Engineer: The target is a SnoaL-like domain-containing protein from Pseudomonas.

Target sequence: MELIETLAAERDIRQLIARYAQLADDPDAAGFAALFTTDGVLSLPGKQCAGQAEIEQWLQATLKAGKTRHLFMNPLIEVTSPAQASGSMDMLILRAGDSGWALGATLRYTDRYVHTEQGWKFAERSLQPMMP

Starting minibinder sequence: GKTKEEKREEILKRVIELVAEMLDEYIKEAADDEEAQKEMQKEVFKYIKQDYPDPDFTDFIKRIIRQLFEIYFYV

Predicted starting complex, target first:
């Protein structure tokens, strides 16, 4: 795989990750779900949302405007073929509270991405709490 | 006998199972109600503590429960 293709894929995947964070905070449940493939899976500890419909329903039930800031950091992205990539990153989620923004969660996200006719999408995203 | 690390992993798994089961029933009702979320956390703690009464695990149990509720409601 040519270096220029790898760099372009990594850039597009960084945009996908940024869109996840912004759409979660907006919120835009339908736009968020569309970042996943039709059969894409979002995994929480003990629960999976399998497919765009379940992902959208979960976000509609849980996300609230003005309550969170998703801040991703230090993404490590590995493009393994023109159509496949994996990644990991840290995510800090700030939560609105009585004293302003407070740290709500510190997470490790582990991802698998696929390239579709509509661009790069999440095939899988798994969230793990990072506890000391 | 089991090490403390093995016990902590066992506790984590049991807390995850109970929280997932509870929140499947109550996620919509509790999403806007921080008091309900706190009461649910207290119920989870009570259930887990019955099986793991050793006070050395009390803070660990409380922290896991709180973190899981944050993950579930603030994806």
């Amino acid at each position: 795989m040519e270096l220029i293709e790898t760099l372009a894929a990594e850039r597009d995947i960084r945009q996908l990750i940024a869109r996840y964070a912004q759409l979660a905070d907006d919120p835009d449940a339908a736009g968020f779900a569309a970042l996943f493939t039709t059969d894409g899976v979002l995994s929480l500890p003990g629960k999976q949302c399998a497919g765009q419909a379940e992902i959208e329903q979960w976000l509609q039930a849980t996300l609230k405007a003005g309550k969170t800031r998703h801040l991703f950091m230090n993404p490590l992205i590995e493009v393994t073929s023109p159509a496949q990539a994996s990644g990991s990153m840290d995510m800090l989620i700030l939560r609105a509270g009585d004293s302003g923004w407070a740290l709500g969660a510190t997470l490790r996200y582990t991802d698998r991405y696929v390239h579709t006719e509509q661009g790069w999408k999440f095939a899988e995203r798994s969230l793990q709490p990072m506890m000391p | 006998g089991k090490t403390k690390e093995e016990k902590r992993e066992e506790i984590l798994k049991r807390v995850i199972e109970l929280v997932a089961e509870m929140l499947d029933e109550y996620i919509k009702e509790a999403a806007d109600d921080e008091e309900a979320q706190k009461e649910m956390q207290k119920e989870v703690f009570k259930y887990i503590k019955q099986d793991y009464p050793d006070p050395d695990f009390t803070d660990f149990i409380k922290r896991i429960i709180r973190q899981l509720f944050e993950i579930y409601f603030y994806v």

Analyst: All structures and binding outcomes here are computed, and none has been measured.

Engineer: How does D32K+I64A+Y72L+Y74N in the binder affect the favourability of binding?

Analyst: It is predicted to be about unaffected, so the starting design remains the running best. In helix 1, D32K trades a salt bridge with target K64 for hydrogen bonds to the backbone of target Q60 and L63. In helix 3, A64 still touches target M131, L72 loses the tyrosine's hydrogen bond to target P45 but packs on L44, and N74 lets go of target R95 while reaching I93. Gains and losses may cancel.

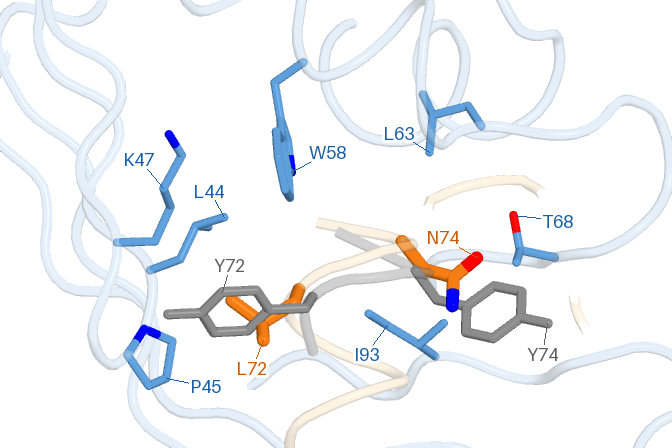
Binder Y72L and Y74N near target P45, W58, T68 and I93, with old side chains gray, new ones orange and target residues blue. In every panel, a dashed line is a polar contact in that particular model; only those that persist from model to model count as bonds in the text.

Engineer: Is the A31T design expected to keep, gain or lose binding?

Analyst: It is likely to lose a great deal. Binder A31, in helix 1, only grazes target A61, and the threonine design has no reliable predicted placement. A branched side chain may crowd this spot or weaken the helix, but the contacts don't settle it.

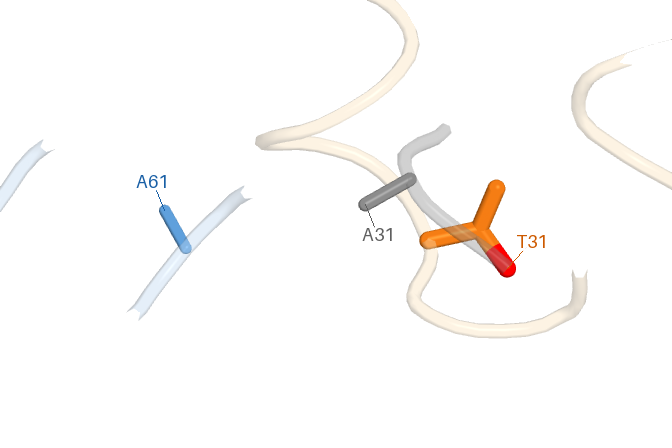
Binder A31T, laid onto the earlier design's pose, beside target A61.

Engineer: Would R8L+I16L+Q67R+Y74L help or hurt the interaction?

Analyst: Hurt, by prediction, and the binding arrangement becomes uncertain. Beforehand, binder R8 just brushes target P132, I16 rests on target P45, Q67 lies against target A105 and M131, and Y74 packs on target T68 and hydrogen-bonds to R95. Leucine cannot make that side-chain bond, though no single mutation can be blamed.

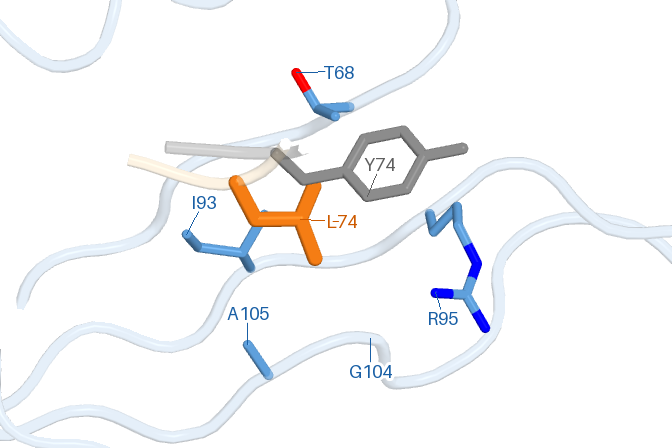
Binder Y74L among target T68, I93 and R95.

Engineer: Is E70R neutral as far as binding goes?

Analyst: No, it is predicted to be detrimental. Binder E70, in helix 3, packs on target G104 and forms a salt bridge with R95. The arginine design finds no dependable pose, plausibly because like charges now face each other.

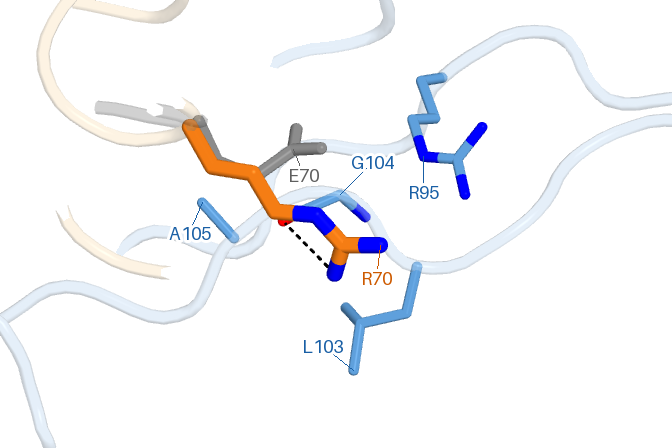
Binder E70R near target R95 and G104.

Engineer: What does D32A do to the favourability of binding?

Analyst: It goes up in the prediction, making this the running best. Alanine gives up the salt bridge to target K64 and has no lasting contact of its own. Elsewhere, binder I71 gains target L127, and binder F73 gains target T62 and A65. An exposed salt bridge can be worth little, and alanine favors helices, so the binder may simply seat better.

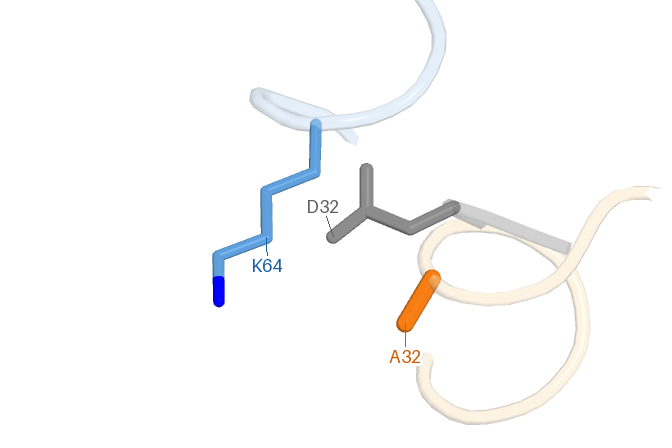
Binder D32A beside target K64.

Engineer: Should Y74N on that design keep, gain or lose binding?

Analyst: It is likely to lose binding. Binder Y74 spreads across target A65, G66, T68, I93 and R95, hydrogen-bonding to R95 and the A65 backbone. Asparagine keeps only the packing on T68 and I93, and seems too short to cover the patch. The other mutations in the first design may have masked this cost.

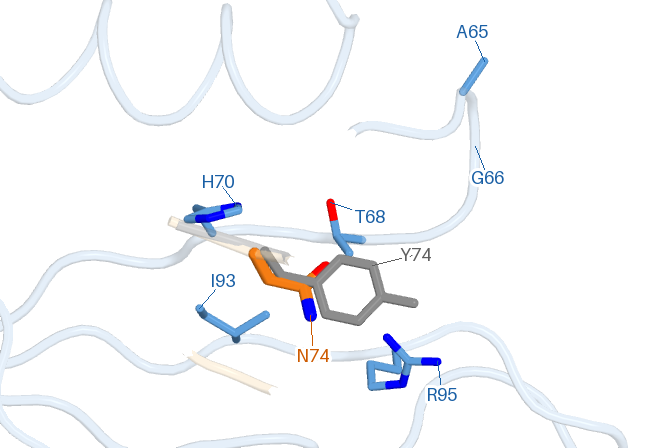
Binder Y74N among target A65, G66, T68, I93 and R95.

Engineer: Does F73H help or hurt?

Analyst: It is predicted to hurt badly. Binder F73, in helix 3, lies against target T62 and A65, while the histidine design cannot be placed with confidence. A polar ring may be unwelcome where a hydrophobic side chain sat.

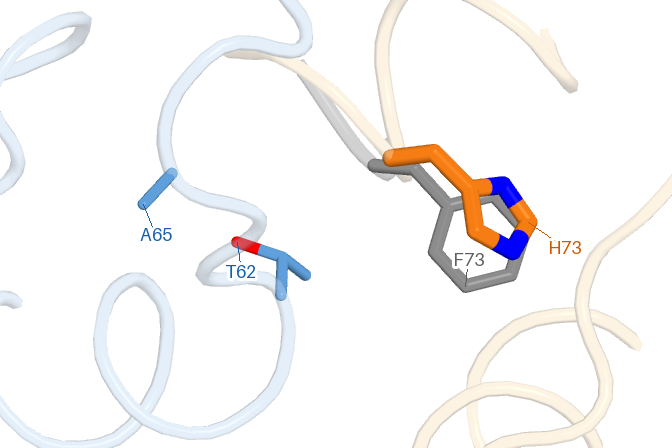
Binder F73H beside target T62 and A65.

Engineer: Is D24S+F60Y a neutral change?

Analyst: No, it is predicted to be beneficial, and it becomes the running best. In helix 1, D24S reduces a salt bridge with target K47 to a faint touch. In helix 3, F60 only skims target P132, and Y60 makes no consistent contact. The contacts don't explain the gain, and neither mutation can claim it alone.

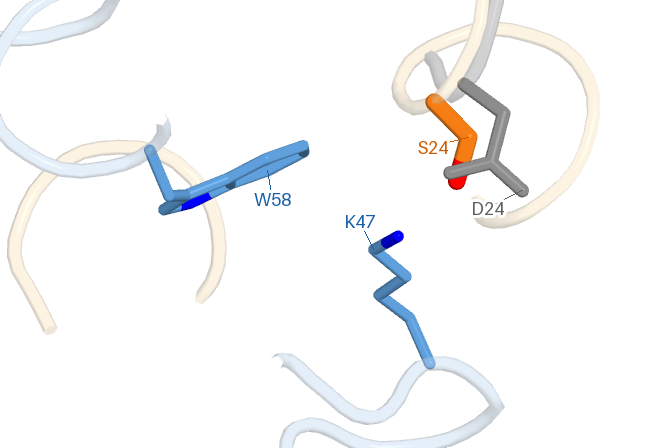
Binder D24S near target K47 and W58.

Engineer: How does I16Y affect the favourability of binding?

Analyst: The predicted favourability drops sharply. Binder I16, in helix 1, packs on P45 in a target loop. Tyrosine leaves no trustworthy pose, perhaps because its long ring cannot fit against that loop.

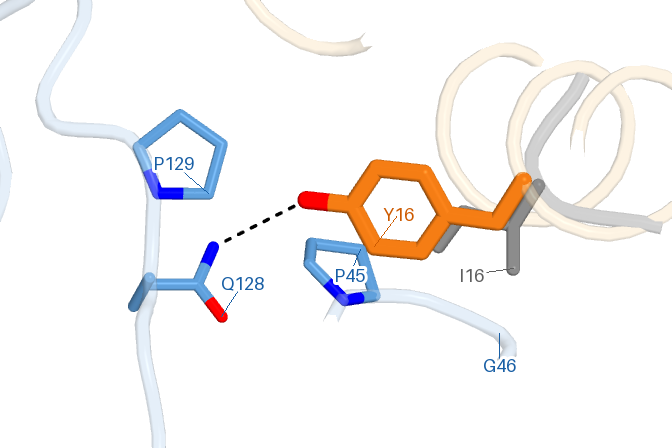
Binder I16Y near target P45, G46 and P129.

Engineer: Is Y72H expected to keep, gain or lose binding?

Analyst: It is likely to lose binding. At binder position 72, both rings pack on target L44, P45 and W58, and both hydrogen-bond to the P45 backbone. Histidine may fill the space less well in this design, but the unchanged contacts offer no explanation.

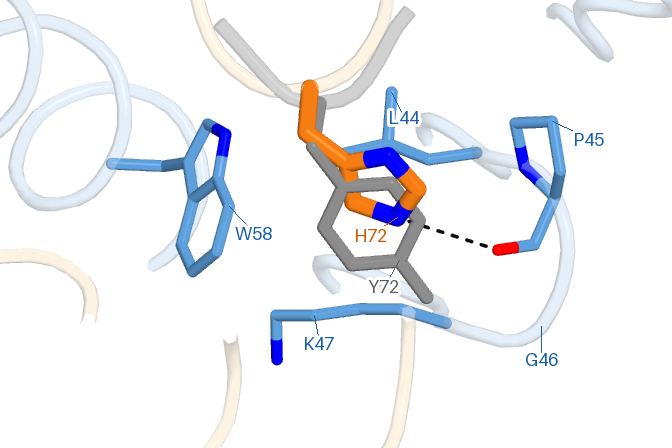
Binder Y72H among target L44, P45 and W58.

Engineer: Would I27L help or hurt?

Analyst: Neither, really, according to the prediction, so the running best stands. Either side chain packs from helix 1 onto target W58 and T62, suggesting that this surface accepts both shapes at the same hydrophobic bulk. Elsewhere, binder R66 gains a hydrogen bond to target G104, while binder F73 loses one to target T62.

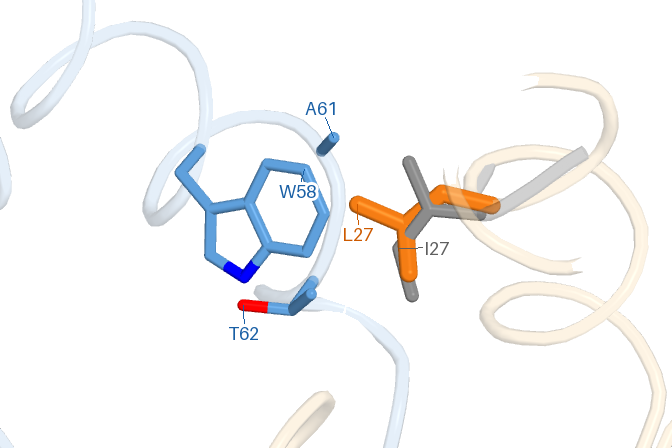
Binder I27L against target W58, A61 and T62.

Engineer: Is A30L+I64F+Q67L+Y72H neutral for binding?

Analyst: No, it is computed to be beneficial, and all four mutations carry forward into the running best. Binder position 30 stays clear of the target. F64 and L67 keep target M131 and add P129, with L67 also reaching A105. H72 retains its hydrogen bond to target P45 but loses its packing there, and binder E34 gains a salt bridge with target R95. Since Y72H alone was unfavourable, better hydrophobic cover of the target's C-terminal stretch may outweigh it, though no mutation is isolated as the cause.

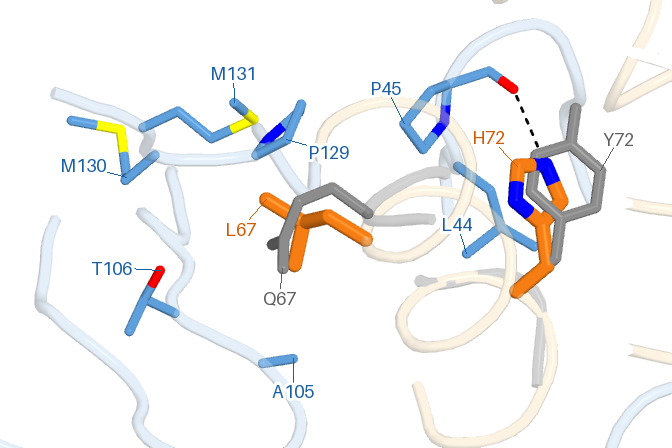
Binder Y72H and Q67L near target L44, P45, A105, P129 and M131.

Engineer: In this setting, how does Y74N affect the favourability of binding?

Analyst: It goes down steeply in the prediction. Asparagine still hydrogen-bonds to target R95 and touches I93, but loses the tyrosine's packing on T68 and R95. Binder H72 also stops packing on target W58. The hydrogen bond apparently cannot stand in for the ring's broad surface.

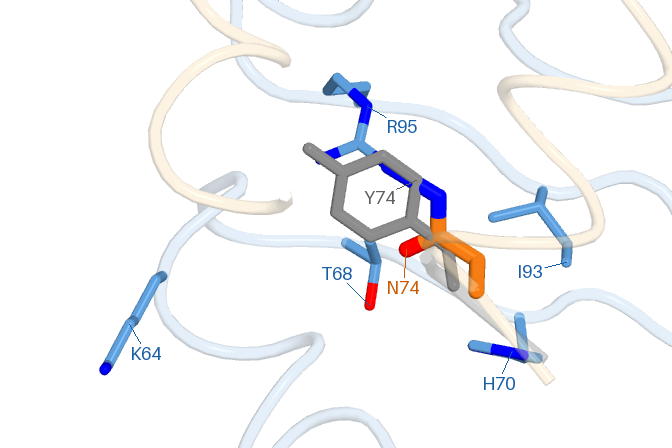
Binder Y74N among target T68, I93 and R95.

Engineer: Should V75P keep, gain or lose binding?

Analyst: It is likely to lose binding. V75, the binder's last residue, nestles among target F32, L42, L44 and L127, while its backbone hydrogen-bonds to target Y20 and Y109. Proline packs on target L42 and L59 instead, and swaps the Y109 bond for one to target H70. Its rigid ring probably seats the chain end less snugly.

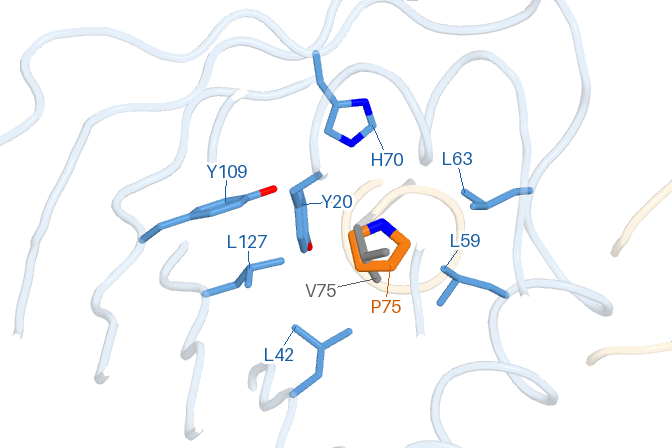
Binder V75P among target Y20, L42, L59, H70 and Y109.

Engineer: Will S24R help or hurt the interaction?

Analyst: The prediction is that it hurts greatly. Binder S24 has no persistent target contact, and arginine leaves the pose unresolved. Aspartate here once paired with target K47, so a long, positive side chain could be repelled by that lysine.

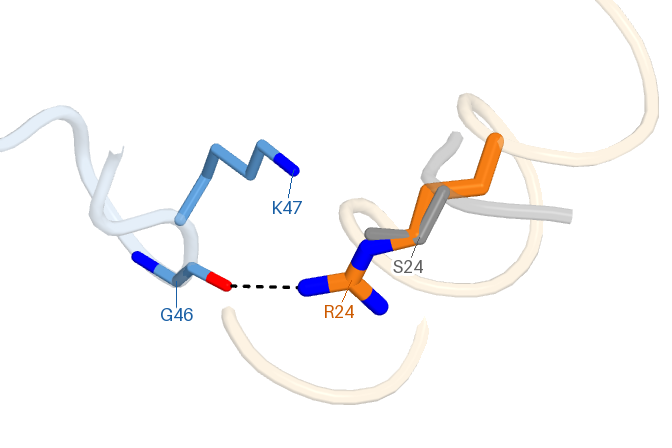
Binder S24R near target G46 and K47.

Engineer: Is F64N+V75L a neutral change?

Analyst: No, it is predicted to be highly detrimental. Binder F64 covers target P129 and M131, whereas asparagine scarcely reaches M131. L75 keeps the backbone bonds to target Y20 and Y109, but trades target L44 and L127 for W58. Binder E34's salt bridge and H72's hydrogen bond to target P45 also go. Lost hydrophobic cover, a crowded chain end or both could be responsible.

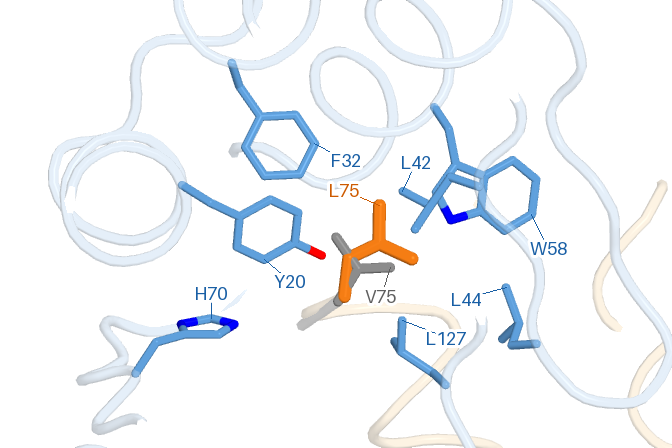
Binder V75L among target Y20, F32, L42, L44 and W58.

Engineer: What happens to the favourability of binding with F73L?

Analyst: It is predicted to go up, and this becomes the running best. Binder F73 packs on target T62 and makes a backbone hydrogen bond to it, while leucine only brushes T62 and A65. Binder L68 gains target P129, and V75 loses target L127. The contacts alone don't account for the gain, but given the histidine result, this position may prefer a nonpolar side chain without needing a ring.

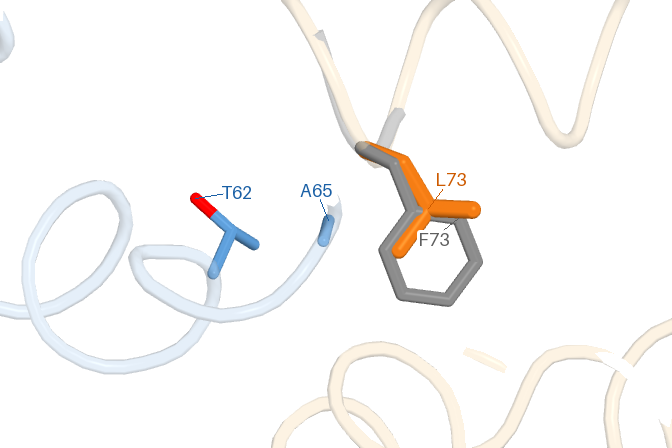
Binder F73L beside target T62 and A65.

Engineer: Is L68I+V75P expected to keep, gain or lose binding?

Analyst: It is likely to lose binding. Binder I68 packs on target P45 and P129 just as leucine does. P75 again gives up target L44 and Y109 for L59 and H70, and binder Y74 loses its hydrogen bond to target R95. Proline is the likelier cause, since it was unfavourable alone.

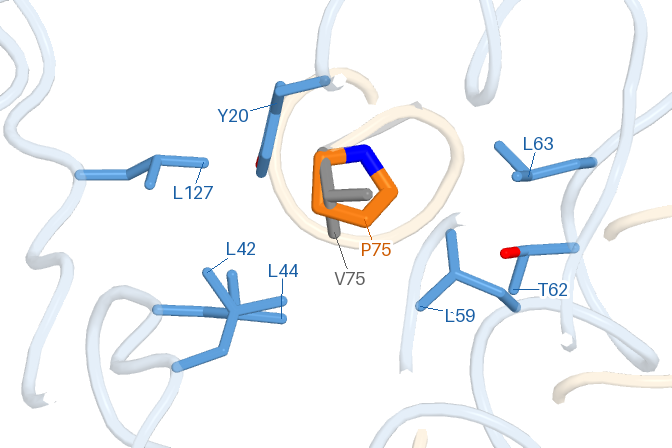
Binder V75P among target Y20, L42, L44 and L59.

Engineer: Would L23H+I27V+E34S+R63K help or hurt?

Analyst: Hurt, and by a wide predicted margin. Binder position 23 only grazes target W58 either way, and K63 packs on target M131 as arginine does. The shorter V27 keeps target W58 but loses A61 and T62, while S34, in helix 2, gives up the salt bridge to target R95. Those losses are plausible causes, but their shares are unknown.

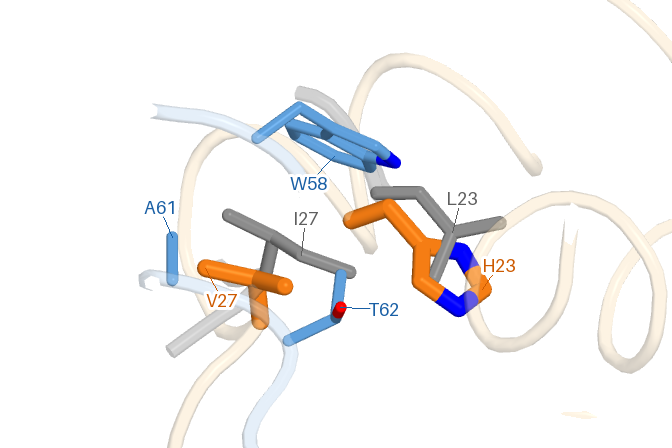
Binder I27V and L23H near target W58, A61 and T62.

Engineer: Which design is best overall?

Analyst: The one reached with F73L, carrying D24S+A30L+D32A+F60Y+I64F+Q67L+Y72H+F73L. It is predicted to bind far better than the start, with a confidently modelled interface.

Final sequence: GKTKEEKREEILKRVIELVAEMLSEYIKELAADEEAQKEMQKEVFKYIKQDYPDPDFTDYIKRFIRLLFEIHLYV

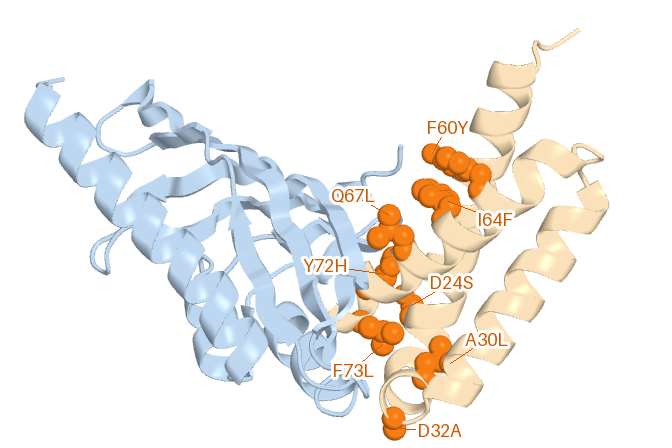
The final complex, with the target pale blue, the binder pale orange and side chains that differ from the start as orange spheres.

Engineer: What does this target want from a binder?

Analyst: The predictions favor an interface carried by helix 3 and the chain end. Binder F64, L67, L68 and I71 form a hydrophobic face around target P129, extending to M131, P45 and L107. Binder Y74 supplies a broad ring with a hydrogen-bonding tip across target T68, I93 and R95, and V75 a compact hydrophobic anchor against target L42 and L44. At binder 72, a ring that hydrogen-bonds to the target P45 backbone fits, with tyrosine favored over histidine in the direct comparison. Leucine is favored at binder 73.

Acidic side chains at binder 70 and probably 34 suit target R95, whereas the salt bridges to target K47 and K64 look dispensable. On helix 1, the predictions favor isoleucine at 16, isoleucine or leucine at 27, and small residues at 24, 31 and 32. They disfavor arginine at binder 24 or 70, tyrosine at 16, threonine at 31, histidine at 73, asparagine at 74 and proline at 75.